# Reading a nanobody interface with thioredoxin

The target was a bacterial thioredoxin, a small protein from a family known for thiol–disulfide exchange.

Target sequence: MVHHDKGIAEVTGSDFDQVVLASKVPVLVDFWAEWCGPCRMVHPILEQIAGKYEGKVLVAKVDVDGSGNHQLAKKYGVRSIPALFLIKDGQVVDEWVGYDDNMGETLAAAIEKAIAEK

The binder was a 118-residue nanobody, numbered here sequentially rather than by an antibody scheme.

Starting binder: QVQLQESGGGLVQAGGSLRLSCAGSGRLSSFFVVAWFRQAPGKEREFVSSIEMGSGSTVYRDSVKGRFTIARDNAANAVYLQMNSLKPEDTAVYYCAAVEPGSFDPYWGQGTQVTVSS

A model of the two together, with the target as the first chain:
Amino acid sequence: MVHHDKGIAEVTGSDFDQVVLASKVPVLVDFWAEWCGPCRMVHPILEQIAGKYEGKVLVAKVDVDGSGNHQLAKKYGVRSIPALFLIKDGQVVDEWVGYDDNMGETLAAAIEKAIAEK
Amino acid sequence: QVQLQESGGGLVQAGGSLRLSCAGSGRLSSFFVVAWFRQAPGKEREFVSSIEMGSGSTVYRDSVKGRFTIARDNAANAVYLQMNSLKPEDTAVYYCAAVEPGSFDPYWGQGTQVTVSS
């Protein structure tokens, strides 16, 4: 069962394939942890994105401290957090590490491009 | 290889207090974050609190805010978790974890049992 928090799907290693890789829309995935200050700055931006692109993009977060989620993060080459991936048709099409003040615009632009490409 | 050791656990009646200590074989101040996690029987390990070793910035799980205080003492090479107003639901093995700069893969201590009886 996938839980949503303010429009953001809480995803684990056990449901990642079905929720993210099999998604019919692009998925923005955020690898985070509760101890990560910059990760908390990213979450409001993701909430705004989830609202703006409802039905066109799935926004998902993976808590790296969750059971089985450490291996998922390592599979995607995550070395530090926050780490974000835009996945379309099961393939990573963009990635970002860290927080910056322009992140909302950067992510929105990448999402618009991914939605437009067929 | 850094070794972390927790101490200060024990049996306490509801409403009571305990102070946990985390000590390291190396300088704790060189880590990015030192954090406390806990795990109750049959449950997954969960985040409790963290402190950024450079800035002193703290994070708390919502259910412990106002009751627990994390603090660092660089001179003593220790991080403490002061636990006040303890409840039976705080019963768990408490783990210290330390995260190096540019990592998400913590070093873990062996844990200390906290038991809160009603």

The site on the target combined loop residues E34, W35, V64, D65 and V78 through I81 with helical residues G37, R40, H70, A73 and K74. At the start, target W35 lay among binder F32 and V33 of CDR1, S50 of CDR2, V99 and F104 of CDR3, and framework F37 and F47.

Nothing was measured in a lab: every structure and effect came from computational prediction. Each mutant was built from, and compared with, the best design so far, called the parent.

## CDR3 near target H70 and R79

The first mutant swapped D to Y at position 105 in CDR3. The aspartate had hydrogen-bonded to target H70 and formed a salt bridge with K74. Taken on its own, the swap appeared to disfavor predicted binding. The mutant could not be placed reliably, but a neutral ring cannot pair with lysine as a carboxylate does, which may explain the loss.

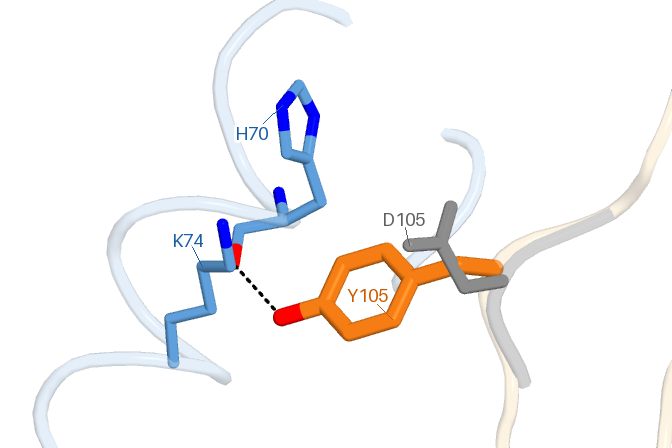
D to Y at 105 with target H70 and K74; in close-ups the old side chain is gray, the new one orange and target residues blue. Each close-up shows one of several predicted models, with close polar atoms joined by dashes; only those that persist from model to model count as bonds in the text.

Next came S to Y at position 103, where serine had only grazed target W35, R79 and S80. With this swap, the modelled interaction was essentially undisturbed. Tyrosine merely brushed W35 and R79, so its bulk apparently found little to grip. The parent was kept.

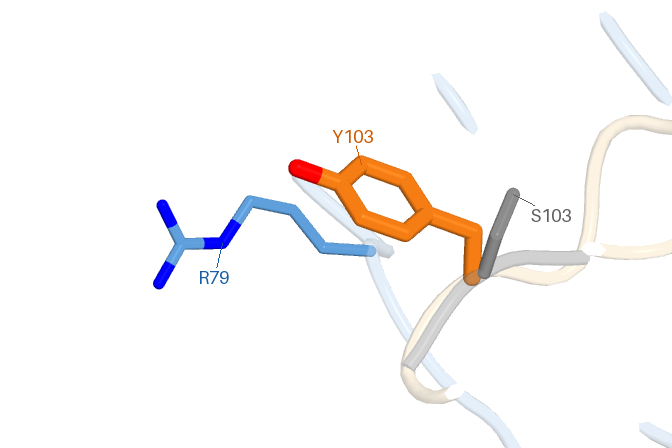
S to Y at 103, with target R79.

Another mutant swapped D to P at position 105, the partner of target H70 and K74. Carrying proline, the predicted complex appeared far less stable than the parent's, and no dependable pose emerged. Proline lacks the charge and also constrains the backbone, which may have compounded the cost.

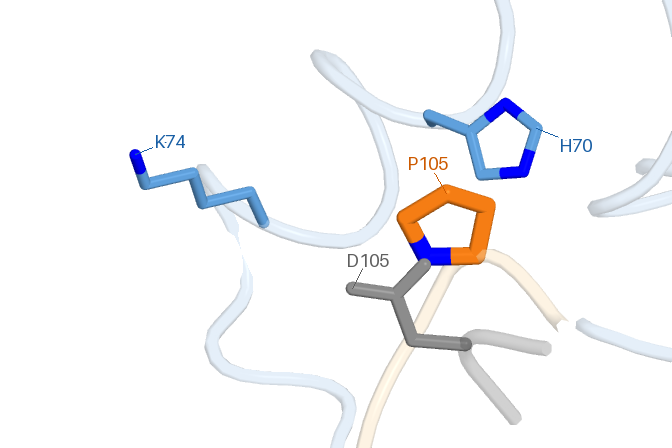
D to P at 105, with target H70 and K74.

## The surroundings of target W35

In CDR1, F to V at position 32 replaced a ring that had rested against target W35. The swap was a large loss for predicted binding. Its geometry remained uncertain, though valine was plausibly too short to cover the tryptophan's broad face.

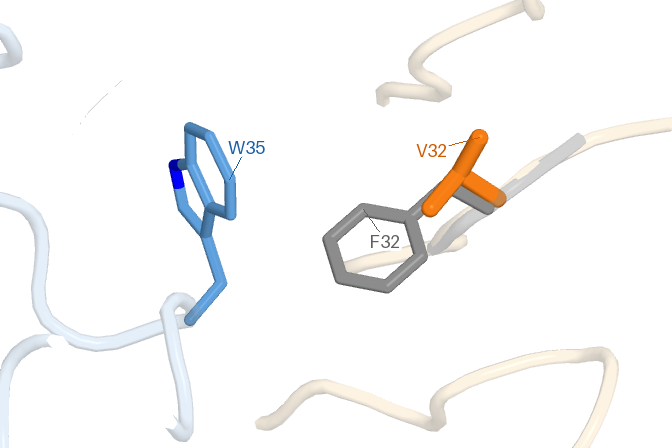
F to V at 32, laid onto the earlier design's pose, with target W35.

In CDR3, P to W at position 106 replaced a residue in faint contact with target H70. Modeling suggested that the binder lost much of its affinity. With no trustworthy pose, the cause stayed open; a large, rigid indole may have been hard to accommodate.

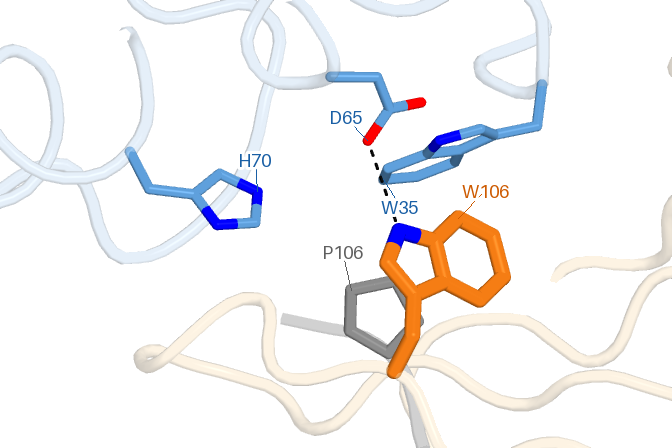
P to W at 106, with target W35, D65 and H70.

The next mutant combined F to M at position 32 with V to I at position 99; both old residues had touched target W35. Taken together, the swaps appeared to disfavor predicted binding, and the binder's placement was unclear. Greasiness alone may not have sufficed around W35, although neither swap could be blamed separately.

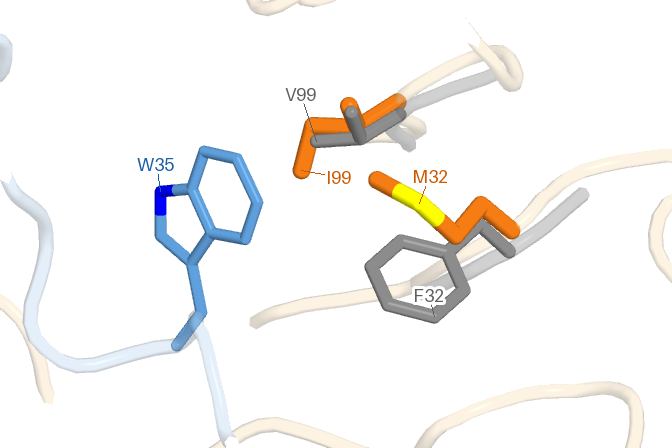
F to M at 32 and V to I at 99, with target W35.

## The patch from target V64 to I81

V to L at position 59 in CDR2 accompanied F to D at position 104. Valine had leaned on target R40, while phenylalanine had reached W35, V64, H70, A73, V78, R79 and I81. Due to this pair, the modelled interaction was severely undermined, leaving no credible pose. Putting a charge into a largely nonpolar patch was the likelier culprit, but it was not tested alone.

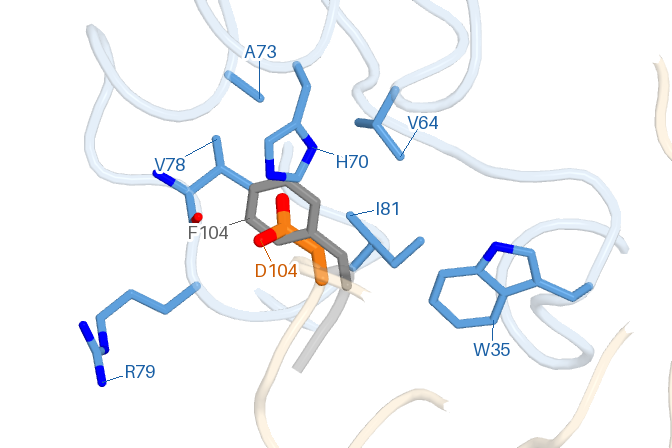
F to D at 104, with target W35, V64, H70, A73, V78, R79 and I81.

S to N at position 103 was then paired with F to M at position 104, changing the lightly engaged serine and that widely connected ring. Carrying both, the predicted complex appeared less stable than the parent's. The new contacts could not be established. Flexible methionine may have fitted the patch poorly, or asparagine may have disturbed the loop.

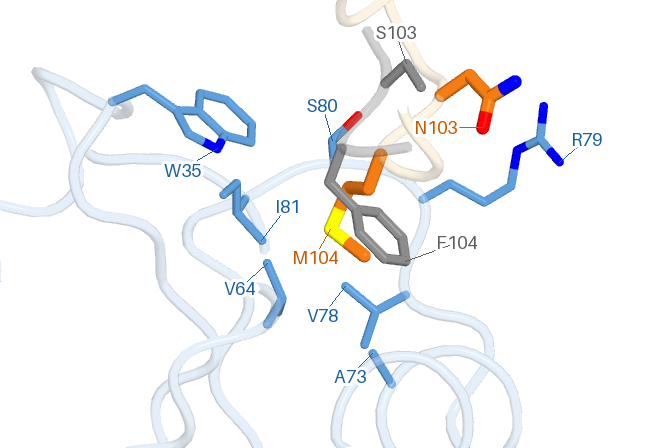
F to M at 104 and S to N at 103, with target W35, V64, A73, V78, R79, S80 and I81.

P to K at position 106 again replaced the proline that had skimmed target H70. The swap was a gain for predicted binding, and this mutant became the parent. Lysine lay against target W35 and formed a salt bridge with D65. Its slender chain and positive tip probably suited this acidic neighbor in a way tryptophan had not.

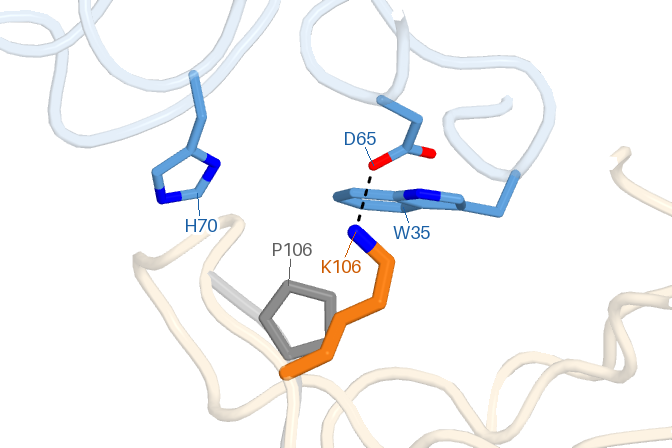
P to K at 106, with target W35, D65 and H70.

The following mutant joined S to D at position 30 in CDR1 with F to L at position 104. Serine had made no lasting target contact; phenylalanine in this parent had touched W35, V64, H70, A73, V78 and R79. Modeling suggested that the binder gained affinity, and both swaps were carried forward.

D30 also stayed clear of the target. L104 touched only R79 and I81, while binder S50 gained a hydrogen bond to the backbone of target W35. The smaller side chain may have let the binder settle differently, but the credit could not be divided between the swaps.

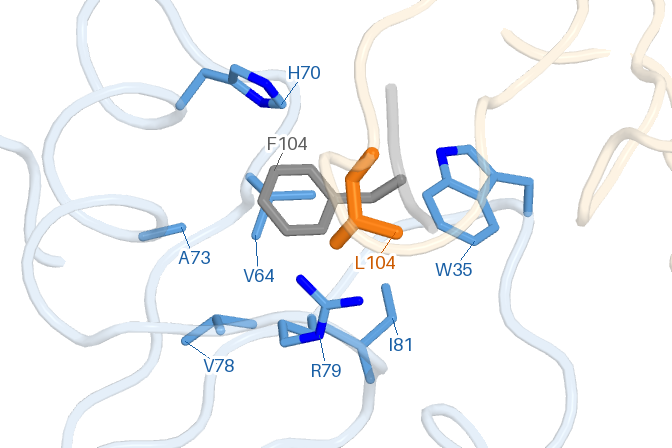
F to L at 104, with target W35, V64, H70, A73, V78, R79 and I81.

L to P at position 104 then replaced the leucine lying against target R79 and I81. Taken on its own, it appeared to disfavor predicted binding strongly. No convincing arrangement was found. Proline probably lacked the reach for the patch and may have bent the loop.

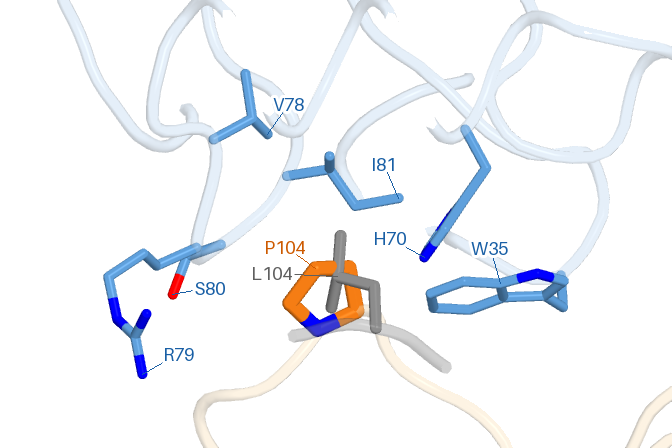
L to P at 104, with target W35, H70, V78, R79, S80 and I81.

## CDR1 and the flanks of CDR3

V to M at position 33 came with K to Y at position 106. Valine had contacted target W35, and lysine had paired with D65. Under the two swaps, the modelled interaction was about as strong as before, so the parent stayed.

M33 still touched W35, and Y106 hydrogen-bonded to W35 and D65 while resting against H70. Binder F37 gained contact with target D65, and binder V59 and L104 with W35. However, binder S50 and V99 lost their hold on W35, including the S50 hydrogen bond. These gains and losses may have cancelled.

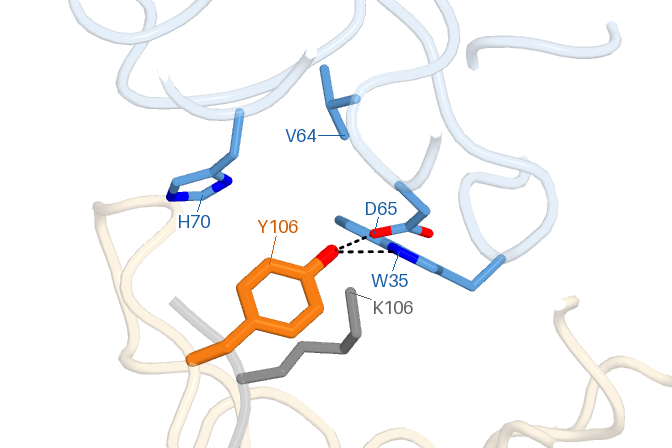
K to Y at 106, with target W35, V64, D65 and H70.

G to Q at position 102 altered a residue that had just brushed target V78 and R79. Carrying glutamine, the predicted complex appeared less stable than the parent's. The same faint contacts remained, so they did not explain the result. The loop may have needed glycine's backbone freedom.

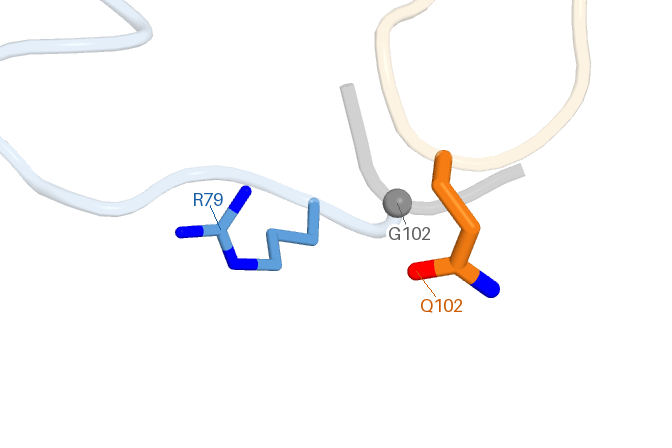
G to Q at 102, with target R79.

E to P at position 100 changed a CDR3 residue with no persistent target contact. The swap was a gain for predicted binding and gave a new parent. Proline made no steady contact either, but binder S103 gained a backbone-to-backbone hydrogen bond with target R79, and L104 now reached V64 and V78. Proline likely acted indirectly, holding the loop in a shape that fitted the target.

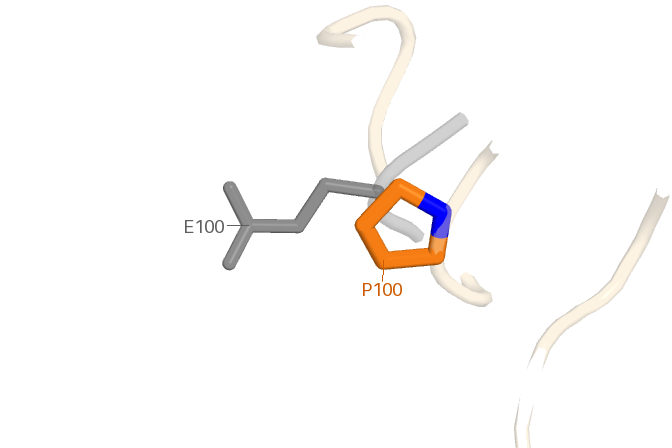
E to P at 100, with no target residue close enough to be drawn.

V to G at position 33 was combined with D to I at position 105. The old residues had supplied contact with target W35 and the polar links to H70 and K74, respectively. Modeling suggested that the binder lost a great deal of affinity. Neither new residue engaged the target steadily, and either loss could have contributed.

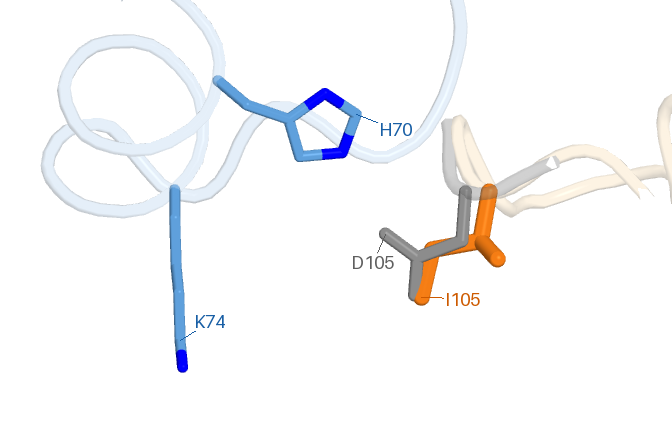
D to I at 105, with target H70 and K74.

D to P at position 105 and K to P at position 106 together replaced the partners of target H70, K74 and D65. Taken as a pair, they appeared to disfavor predicted binding strongly, and the pose was unresolved. Neither salt bridge could form with proline, and the cost agreed with the earlier proline at 105.

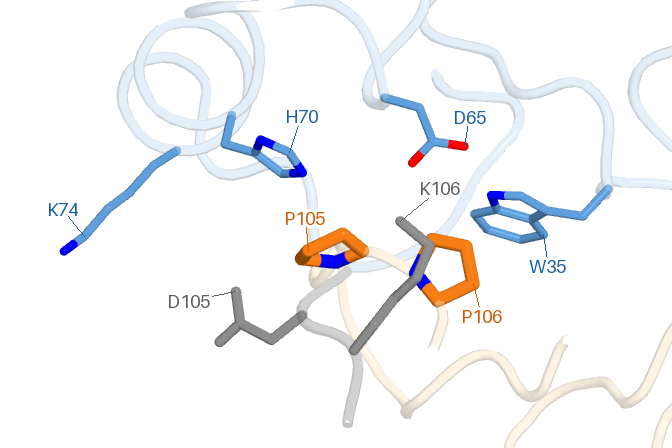
D to P at 105 and K to P at 106, with target W35, D65, H70 and K74.

V to Q at position 33 replaced the valine beside target W35. Due to this swap, the modelled interaction was badly undermined, and the binder could not be positioned with confidence. Since similarly sized methionine had been tolerated, albeit alongside another swap, the amide's polarity was a likelier problem than its length.

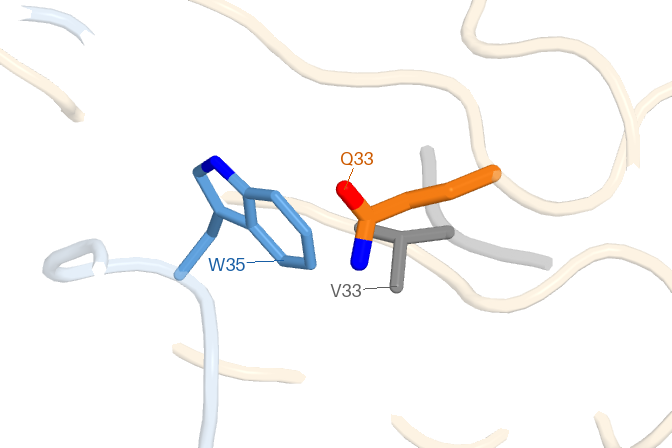
V to Q at 33, with target W35.

## The whole interface

The best design carried S to D at position 30, E to P at 100, F to L at 104 and P to K at 106. Its predicted binding was far better than the start's, though its interface was modelled with only moderate confidence.

Final binder: QVQLQESGGGLVQAGGSLRLSCAGSGRLSDFFVVAWFRQAPGKEREFVSSIEMGSGSTVYRDSVKGRFTIARDNAANAVYLQMNSLKPEDTAVYYCAAVPPGSLDKYWGQGTQVTVSS

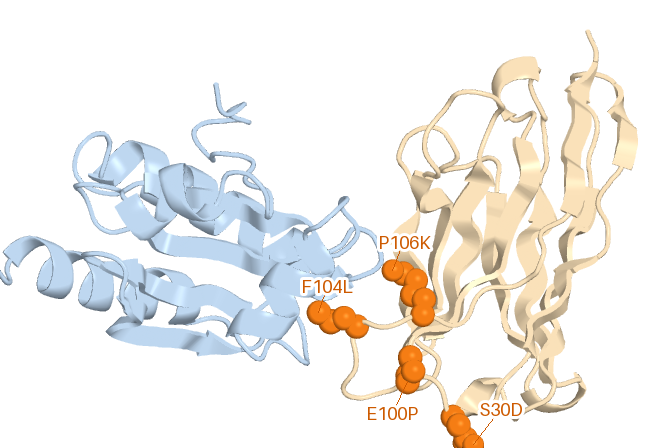
The final complex, with the target pale blue, the binder pale orange and side chains that differ from the start as orange spheres.

The predictions favored a mostly nonpolar cradle for target W35: an aromatic ring at binder position 32 and a hydrophobic residue at 33, supported by F47, V99 and a hydrogen bond from S50. At 104 they favored leucine, facing target V64, V78, R79 and I81, though it was only introduced alongside D30. They also favored two opposite charges, with binder D105 meeting target H70 and K74, and binder K106 meeting D65. Loop shape appeared to matter too, with proline preferred at 100 and glycine at 102, and the backbones of 102 and 103 hydrogen-bonding to target R79.

The predictions argued against valine at 32, glutamine at 33 or 102, proline and probably a negative charge at 104, removal of the acid at 105, and tryptophan at 106.